The target was a PhoU domain-containing protein from Desulfarculaceae.

Target sequence: MGGDFHTNYREENLISRLESSRQSAWTRQLMQLGDCVDELAQKLAMKLVNGNLIETKSQRDVEEQLAGCLGSLLNAEDFDIQYAIANFRNLVPQANRISLYVTAFIIERLIDHRSVVDIYGTDEEIYAVVNTEVTGMIR

Starting minibinder sequence: NEKEIQKEVLKILKAADKAVKNDPEKVKEYLDELREIRKGASLSIKIFINQVIFAILNAIKEVEDEQQ

Co-folded model of the target and the binder:
Amino acid sequence: MGGDFHTNYREENLISRLESSRQSAWTRQLMQLGDCVDELAQKLAMKLVNGNLIETKSQRDVEEQLAGCLGSLLNAEDFDIQYAIANFRNLVPQANRISLYVTAFIIERLIDHRSVVDIYGTDEEIYAVVNTEVTGMIR
Amino acid sequence: NEKEIQKEVLKILKAADKAVKNDPEKVKEYLDELREIRKGASLSIKIFINQVIFAILNAIKEVEDEQQ
Repeated sequence: MGGDFHTNYREENLISRLESSRQSAWTRQLMQLGDCVDELAQKLAMKLVNGNLIETKSQRDVEEQLAGCLGSLLNAEDFDIQYAIANFRNLVPQANRISLYVTAFIIERLIDHRSVVDIYGTDEEIYAVVNTEVTGMIR
Repeated sequence: NEKEIQKEVLKILKAADKAVKNDPEKVKEYLDELREIRKGASLSIKIFINQVIFAILNAIKEVEDEQQ
């Protein structure tokens, strides 16, 4: 009798929290990202290269790497996201989570790609370009 | 199809919750099962599965906090 009461209450609380997560702004942002991965990657590569924040032998390779990053975000568990952005959590006040994830990828991972010659932008300059494009497509 | 996957995922959530106090290795098996189902799933289902995984991990933490 008492075990059934505790089990039912705990299960109801779990289900309620799950439903709240399904209706969250984060869920909406991920669905919007899923609709625009390739377009966003193309614009990011173009803006970063044309703004002289990144020098590359191939803008298309940078675009493919950025699309891969955005795609990995769609699969990512919360702990993986937190790990990826840990060093950038305080880069700007109230930072956008998608923008931080992409910025961290550029600074920590994209620099090691064969087609990338160098990254000239500061962390904040890169974030600003990334966030402008992210918030322009994902509301 | 997606409704059937969602029902399967919720069954796994409930099974993991029942195991969380007494069988942590079984809970790990349930988490791995969810990650396998997530492979090749639609975006909507991937997001749902990640939310279920998060709920299970929080349930593990809550039980560990109770058992201190």

Every structure and binding outcome described here was computed, and none was checked by experiment.

## Mutant 1: E62K

For binding to the target, E62K was predicted to be highly detrimental. In the starting design, Glu62 on the binder's third helix formed a salt bridge with the target's Arg17. With lysine there, the binder could no longer be placed reliably on the target. Reversing the charge probably turned an attraction into a repulsion, so the starting design remained the current lead.

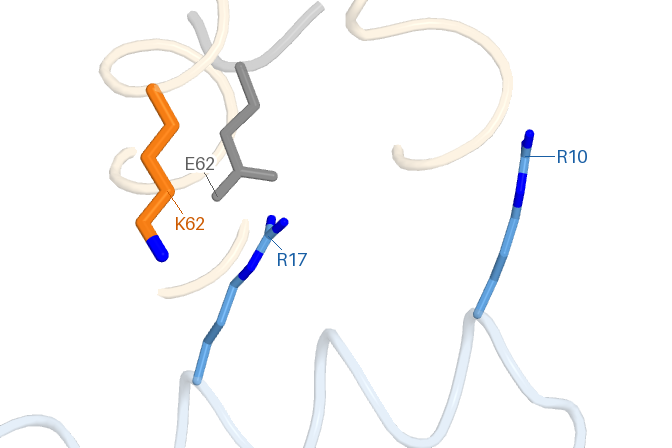
E62K near the target's Arg10 and Arg17, with the old side chain in gray, the new one in orange and target residues in blue. Here and below, any dashes link polar atoms that lie close in one sampled model; some don't hold up in repeat predictions, and the text doesn't count them.

## Mutant 2: L43I and E66P

With L43I and E66P in place, the target was predicted to be engaged far worse than by the current lead. The binder's Leu43 had rested against the target's Met31 and Leu74, while Glu66, at the far end of the same third helix, only grazed the target's Arg10. The mutant gave no dependable model of the complex.

Isoleucine branches closer to the backbone than leucine and may fit that hydrophobic patch differently, while proline can disrupt a helix. Either could have been responsible, and neither was kept.

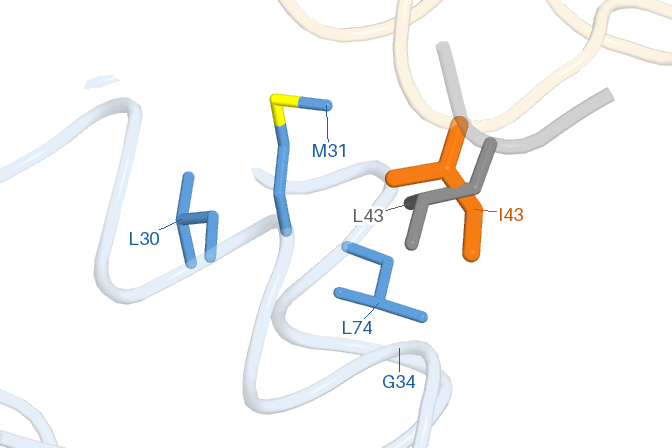
L43I beside the target's Leu30, Met31, Gly34 and Leu74.

## Mutant 3: R38K and L57M

Carrying R38K and L57M, the binder was predicted to hold the target more tightly. Arg38, on the binder's second helix, had lain against the target's Glu77 and formed a salt bridge with it. Lys38 kept the bridge in this model and exchanged the packing for a hydrogen bond to the backbone of the target's Asn75. On the third helix, Met57 leaned on the target's Phe79, as Leu57 had. Elsewhere, the binder's Lys21 came close to the target's Arg10, a potentially unfavorable meeting of like charges.

Both substitutions preserved the chemistry of their sites while changing the shape. The new hydrogen bond may have helped, as may flexible methionine settling against an aromatic ring, but their contributions could not be separated. Both were carried forward in the new lead.

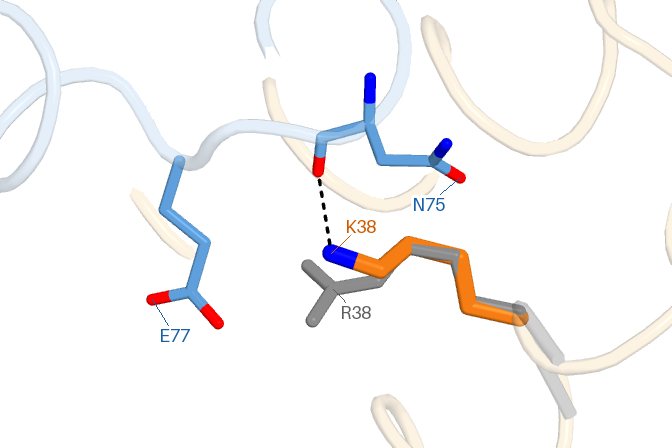
R38K with the target's Asn75 and Glu77.

## Mutant 4: Q51S

For the Q51S mutant, binding was expected to be much weaker than the current lead's. Gln51, in the middle of the binder's third helix, had hydrogen bonded to the target's Thr27 and the backbone of its Ser21, while also lying against Ser21 and Arg22. Serine made only glancing contact with the target's Leu18 and Ser21. Although it is also polar, it was apparently too short to reach glutamine's partners or fill the same space. Gln51 stayed.

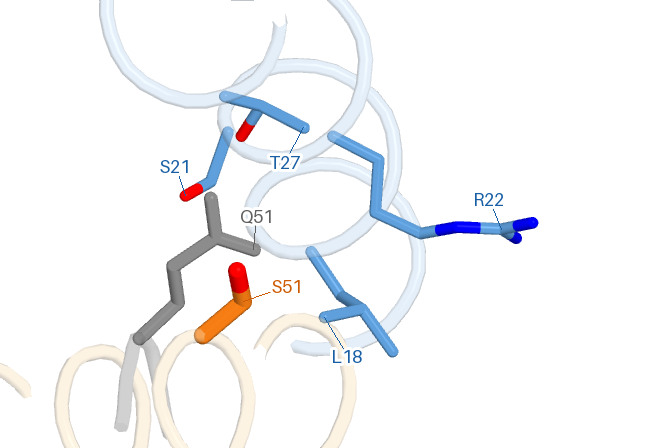
Q51S among the target's Leu18, Ser21, Arg22 and Thr27.

## Mutant 5: S44D

S44D was predicted to do serious harm to binding. In the current lead, Ser44 on the third helix just brushed the target's Arg22 and Met31, and with aspartate no convincing binding arrangement emerged.

An acid near an arginine can look promising, but a carboxylate is costly to shield from water unless it finds a well-placed partner. The larger, charged side chain may have been crowded against the target's hydrophobic Met31, although such light original contacts left the cause uncertain. Serine was retained.

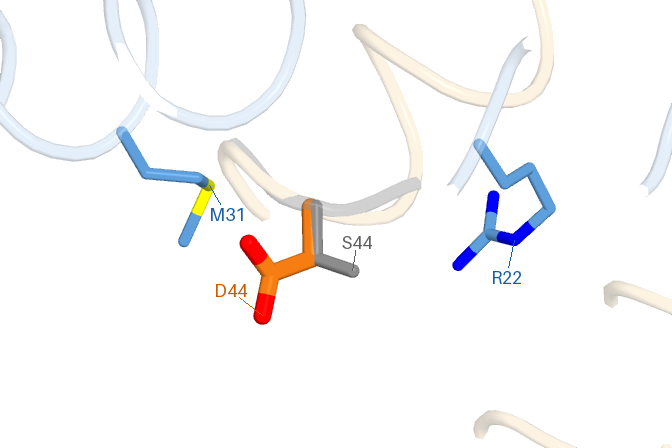
S44D laid onto the earlier design's pose, near the target's Arg22 and Met31.

## Mutant 6: L43H and N50S

With L43H and N50S, modelled engagement of the target fell far below that of the current lead. Both positions lay on the binder's third helix. Leu43 had covered the target's Met31 and Leu74, while Asn50 had hydrogen bonded to the backbone of the target's Asn75 and Ala76 and sat against Glu77. The mutant's position on the target was unresolved.

Histidine brought a polar ring to a hydrophobic patch, and serine shortened a side chain that had reached the target's backbone. Either change, or both, could explain the loss, and the pair was discarded.

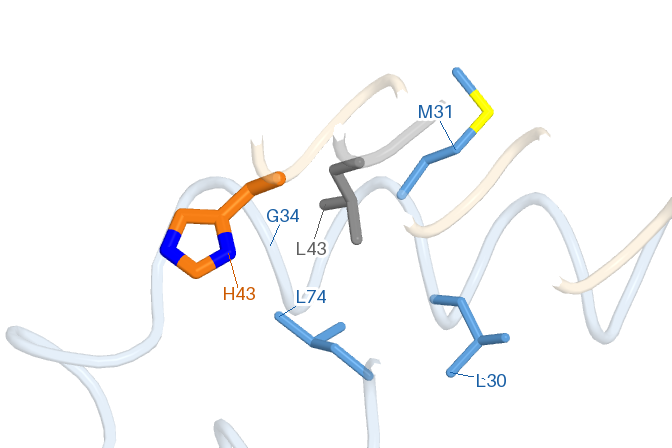
L43H beside the target's Leu30, Met31, Gly34 and Leu74.

## Mutant 7: F48K

With F48K, the binder was predicted to hold the target far more loosely. The ring of Phe48, on the third helix, had packed against the target's Leu18 and Arg22, and the lysine mutant yielded no trustworthy complex. An aromatic face suits both a leucine and the long side chain of an arginine. Lysine removed that face and put a positive charge near another, which plausibly accounted for the result. The lead kept Phe48.

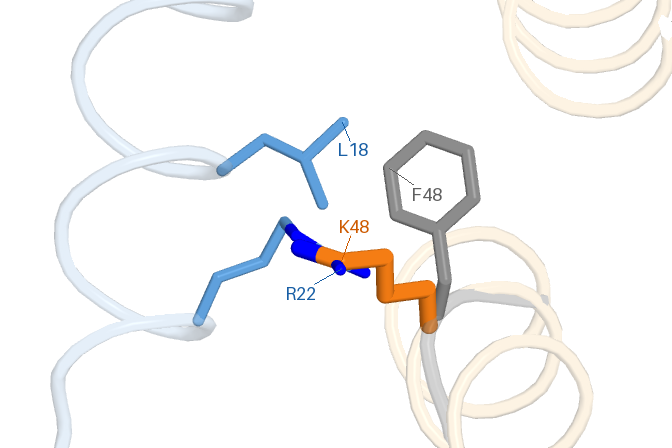
F48K laid onto the earlier design's pose, next to the target's Leu18 and Arg22.

## Mutant 8: D17E

For the D17E mutant, the expected binding was far weaker than the current lead's. Asp17, on the binder's first helix, had formed a salt bridge and a backbone hydrogen bond with the target's Arg10, and had also contacted its Leu14. With glutamate, no bound arrangement could be assigned with confidence.

The charge was unchanged, so the extra methylene group may have made the side chain too long for this site. Even a conservative substitution can be costly where the fit is close. It was not adopted.

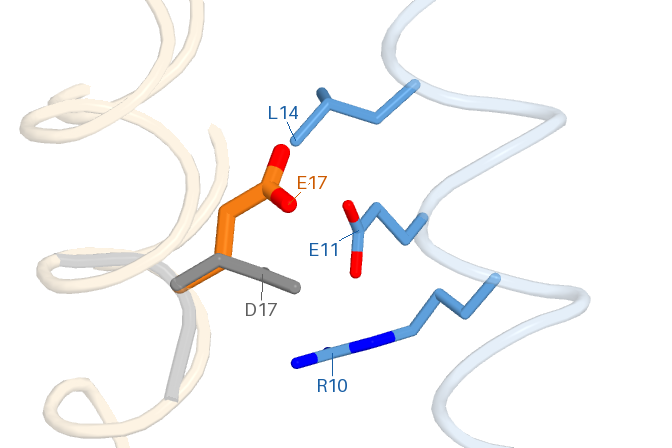
D17E laid onto the earlier design's pose, with the target's Arg10, Glu11 and Leu14.

## Mutant 9: V20T and K46Y

Together, V20T and K46Y were predicted to be strongly detrimental to binding. Val20, on the binder's first helix, had made only marginal contact with the target's Arg10. Lys46, on the third, had lain along the target's Asn75 and hydrogen bonded to it. The mutant had no well-defined placement on the target.

Exchanging a flexible amine for a bulky ring could have disturbed the contact with Asn75. Threonine, though close to valine in size, could also have altered the binder's own packing. The cause stayed ambiguous and the lead was unchanged.

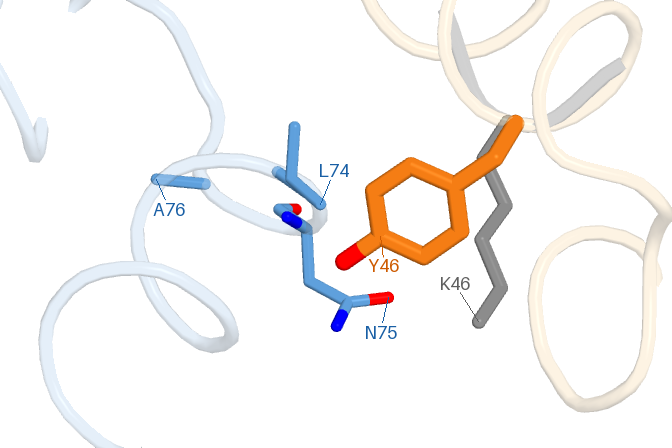
K46Y laid onto the earlier design's pose, near the target's Leu74, Asn75 and Ala76.

## Mutant 10: L13Y and N58Y

With L13Y and N58Y in place, the target was engaged much less well than by the current lead, according to the prediction. On the binder's first helix, Leu13 had touched the target's Leu14, and Tyr13 reached both Leu14 and Leu18. Position 58, on the third helix, had no consistent target contact as either asparagine or tyrosine.

These contacts did not explain the loss, and they showed that touching more of the target need not improve a design. Neither tyrosine was kept.

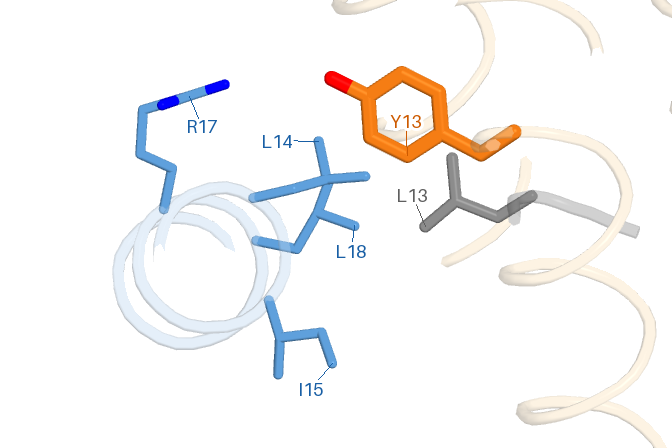
L13Y with the target's Leu14, Ile15, Arg17 and Leu18.

## Mutant 11: R35Y and Q51L

Bearing R35Y and Q51L, the binder was predicted to grip the target much more loosely. Arg35, on the second helix, had formed a salt bridge with the target's Glu77, and the binder's Gln51 had supplied the hydrogen bonds to the target's Ser21 and Thr27. No reliable bound structure was obtained.

Tyrosine lacks arginine's charge, and leucine's side chain cannot form hydrogen bonds. The result agreed with Q51S in suggesting a need for a long polar residue at position 51, but losing Arg35 might have mattered as much. Both original residues remained.

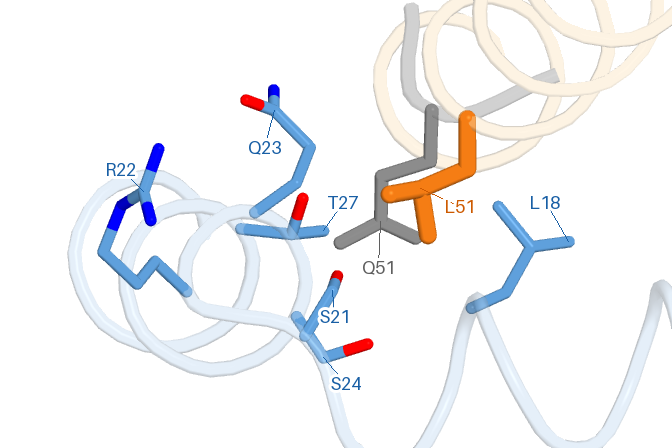
Q51L among the target's Leu18, Ser21, Arg22 and Thr27.

## Mutant 12: K14F

For the K14F mutant, binding was expected to be stronger than the current lead's. Lys14, on the binder's first helix, had lain against the target's Glu11 and formed a salt bridge with it. Phenylalanine gave up the bridge but still touched Glu11, and it extended over the target's Phe5, Leu14 and Ile15. The binder's Asp17 also gained packing against the target's Arg10.

Lysine had apparently left a hydrophobic patch underused. A salt bridge exposed to water often contributes little, and covering these nonpolar side chains probably more than repaid its loss. K14F joined R38K and L57M in the new lead.

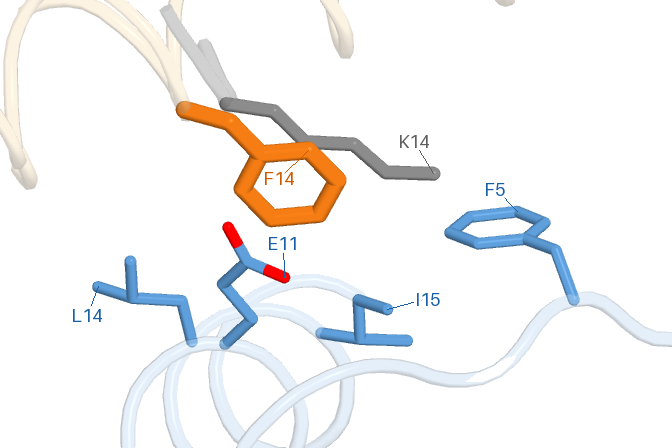
K14F against the target's Phe5, Glu11, Leu14 and Ile15.

## Mutant 13: F14Y and I53H

The combination of F14Y and I53H was predicted to be very damaging to binding. The binder's Phe14 had occupied the patch around the target's Phe5, Leu14 and Ile15, while Ile53 on the third helix had rested against the target's Glu77. How the mutant would sit on the target was left uncertain.

Both substitutions added polarity to nonpolar side chains. Tyrosine's hydroxyl may have lacked room or a partner, and histidine may have fitted poorly where isoleucine had been. Neither was tested alone or carried forward.

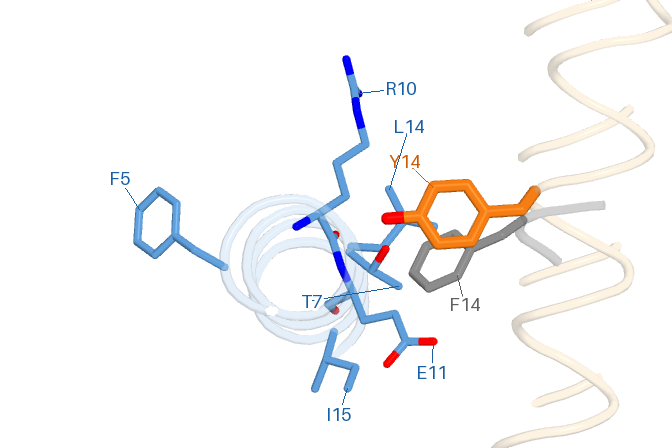
F14Y near the target's Phe5, Arg10, Glu11, Leu14 and Ile15.

## Mutant 14: F14P and K38E

With F14P and K38E, predicted engagement of the target was far poorer than with the current lead. In that lead, the binder's Phe14 covered its hydrophobic patch and Lys38 hydrogen bonded to the backbone of the target's Asn75. The mutant produced no credible complex.

Proline removed the aromatic ring and probably distorted the first helix. Glutamate could not donate lysine's hydrogen bond, and it put a negative charge near the target's Glu77. Either might have been enough, and both were dropped.

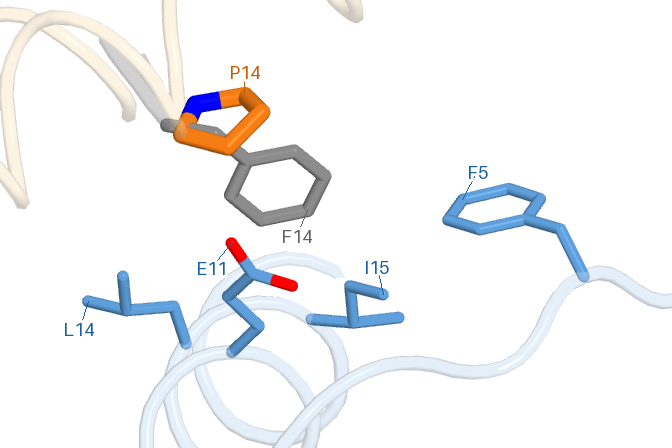
F14P laid onto the earlier design's pose, by the target's Phe5, Glu11, Leu14 and Ile15.

## Mutant 15: D17I

With D17I, the binder was predicted to bind the target more loosely. The binder's Asp17 had packed against the target's Arg10 and Leu14 and formed a salt bridge with Arg10. Isoleucine kept only the contact with Leu14.

Losing the arginine partner was the likely cost. The setback was smaller than with D17E, however, even though glutamate preserved the charge. This suggested that a short side chain mattered here in addition to a negative one. Aspartate offered both and was retained.

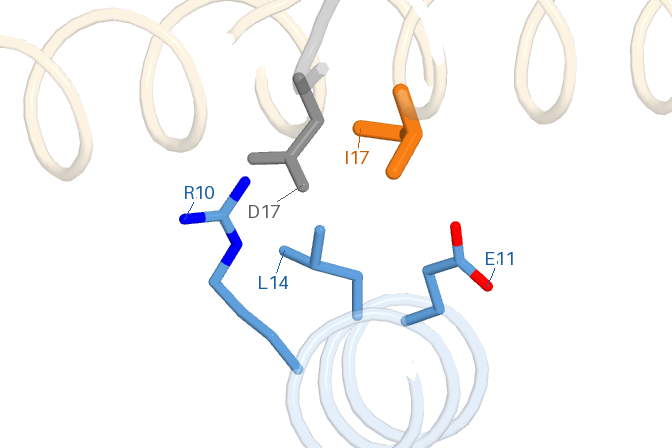
D17I with the target's Arg10, Glu11 and Leu14.

## Mutant 16: K46G and F48I

For the mutant with K46G and F48I, binding was expected to be much weaker than the current lead's. The binder's Lys46 had hydrogen bonded to the target's Asn75, and Phe48 had lain against the target's Leu18 and Arg22. The prediction did not settle on a bound structure.

Glycine removed the hydrogen-bonding side chain and may have destabilized the third helix. Isoleucine stayed hydrophobic but lacked the broad ring. As with F48K, losing that ring may have hurt, though here its effect could not be isolated. The lead did not change.

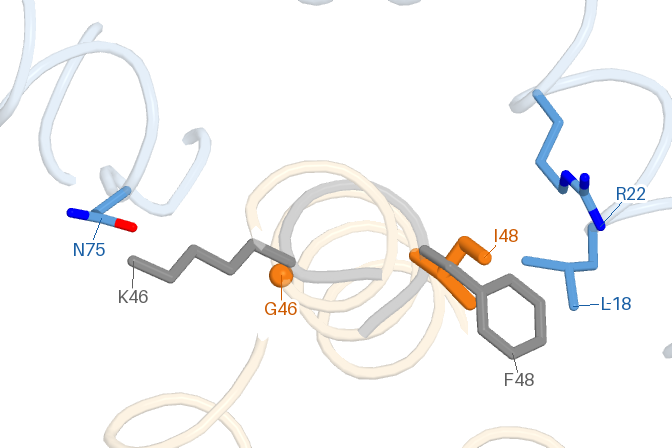
F48I and K46G with the target's Leu18, Arg22 and Asn75.

## Mutant 17: K18A

For binding to the target, K18A was predicted to be roughly neutral. Lys18, on the binder's first helix, had formed a salt bridge with the target's Glu11, whereas alanine made no lasting target contact. The bridge therefore seemed to contribute little, echoing the way K14F had given up a bridge to the same glutamate. With no clear gain, the lead kept Lys18.

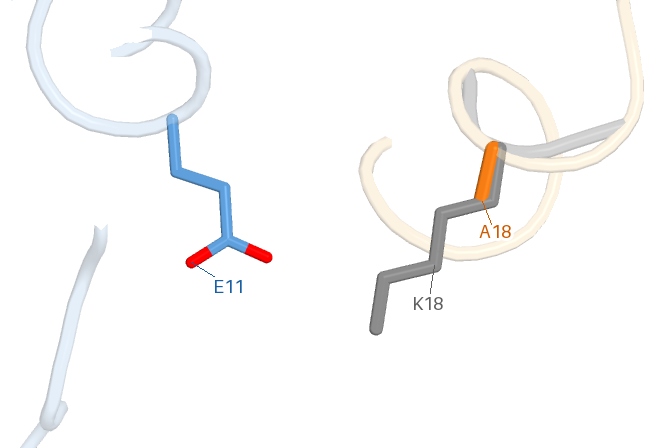
K18A near the target's Glu11.

## Mutant 18: N50T

With N50T in place, the target was predicted to be engaged far worse than by the current lead. The binder's Asn50 had hydrogen bonded to the backbone of the target's Asn75 and Ala76 and nestled against Glu77, where a target helix gives way to a loop. The threonine mutant could not be positioned with any certainty.

Backbone groups have little freedom to move toward a new partner, and threonine's shorter, branched side chain probably could not reproduce the amide's geometry. This also suggested that N50S could have contributed to the earlier loss alongside L43H. Asn50 was kept.

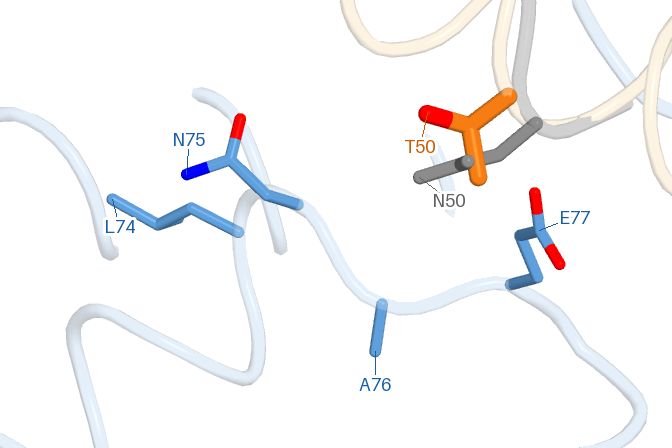
N50T beside the target's Leu74, Asn75, Ala76 and Glu77.

## The resulting design

The best design was mutant 12, which carried K14F, R38K and L57M. Its interface was modelled with confidence, and its predicted binding was far better than the starting design's.

Final sequence: NEKEIQKEVLKILFAADKAVKNDPEKVKEYLDELREIKKGASLSIKIFINQVIFAIMNAIKEVEDEQQ

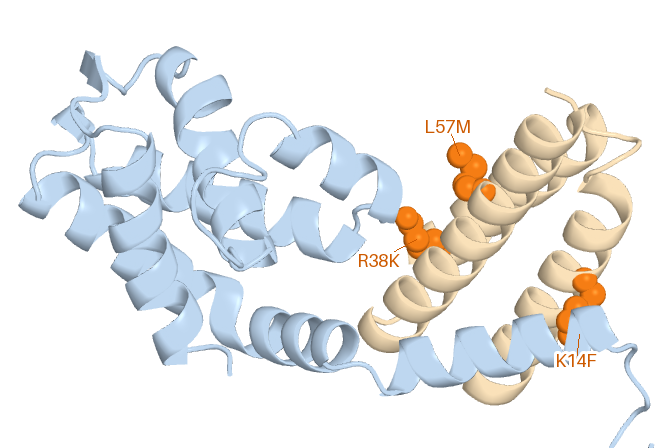
The whole final complex, with the target in pale blue, the binder in pale orange and the side chains that differ from the start as orange spheres.

The predictions favored a third helix that combined hydrophobic packing with precisely placed amides. Single substitutions supported the binder's aromatic Phe48 against the target's Leu18 and Arg22, its Asn50 at the backbone of the target's Asn75 and Ala76, and its Gln51 reaching the target's Ser21 and Thr27. Around these, the binder's Leu43 and Ile47 covered the region of the target's Met31, Val52 met the target's Leu18, Ile53 met its Glu77, and Phe54 and Met57 lay against its Phe79. Those supporting residues were either untested or changed only in pairs.

On the first helix, the predictions favored phenylalanine at position 14, over the target's Phe5, Leu14 and Ile15, and a short acid at position 17, facing the target's Arg10. The binder's Arg35, Lys38 and Lys46 provided positive charge and hydrogen-bond donors around the target's Asn75 and Glu77, although their individual worth was not isolated. Salt bridges to the target's Glu11 appeared dispensable.

The predictions argued against positive charge at binder positions 48 and 62, aspartate at 44, a longer acid or a hydrophobic residue at 17, and small hydroxyl side chains in place of the amides at 50 and 51. Overall, they favored covering the target's exposed hydrophobic surface while preserving the length and shape of the side chains that met its backbone and its Arg10.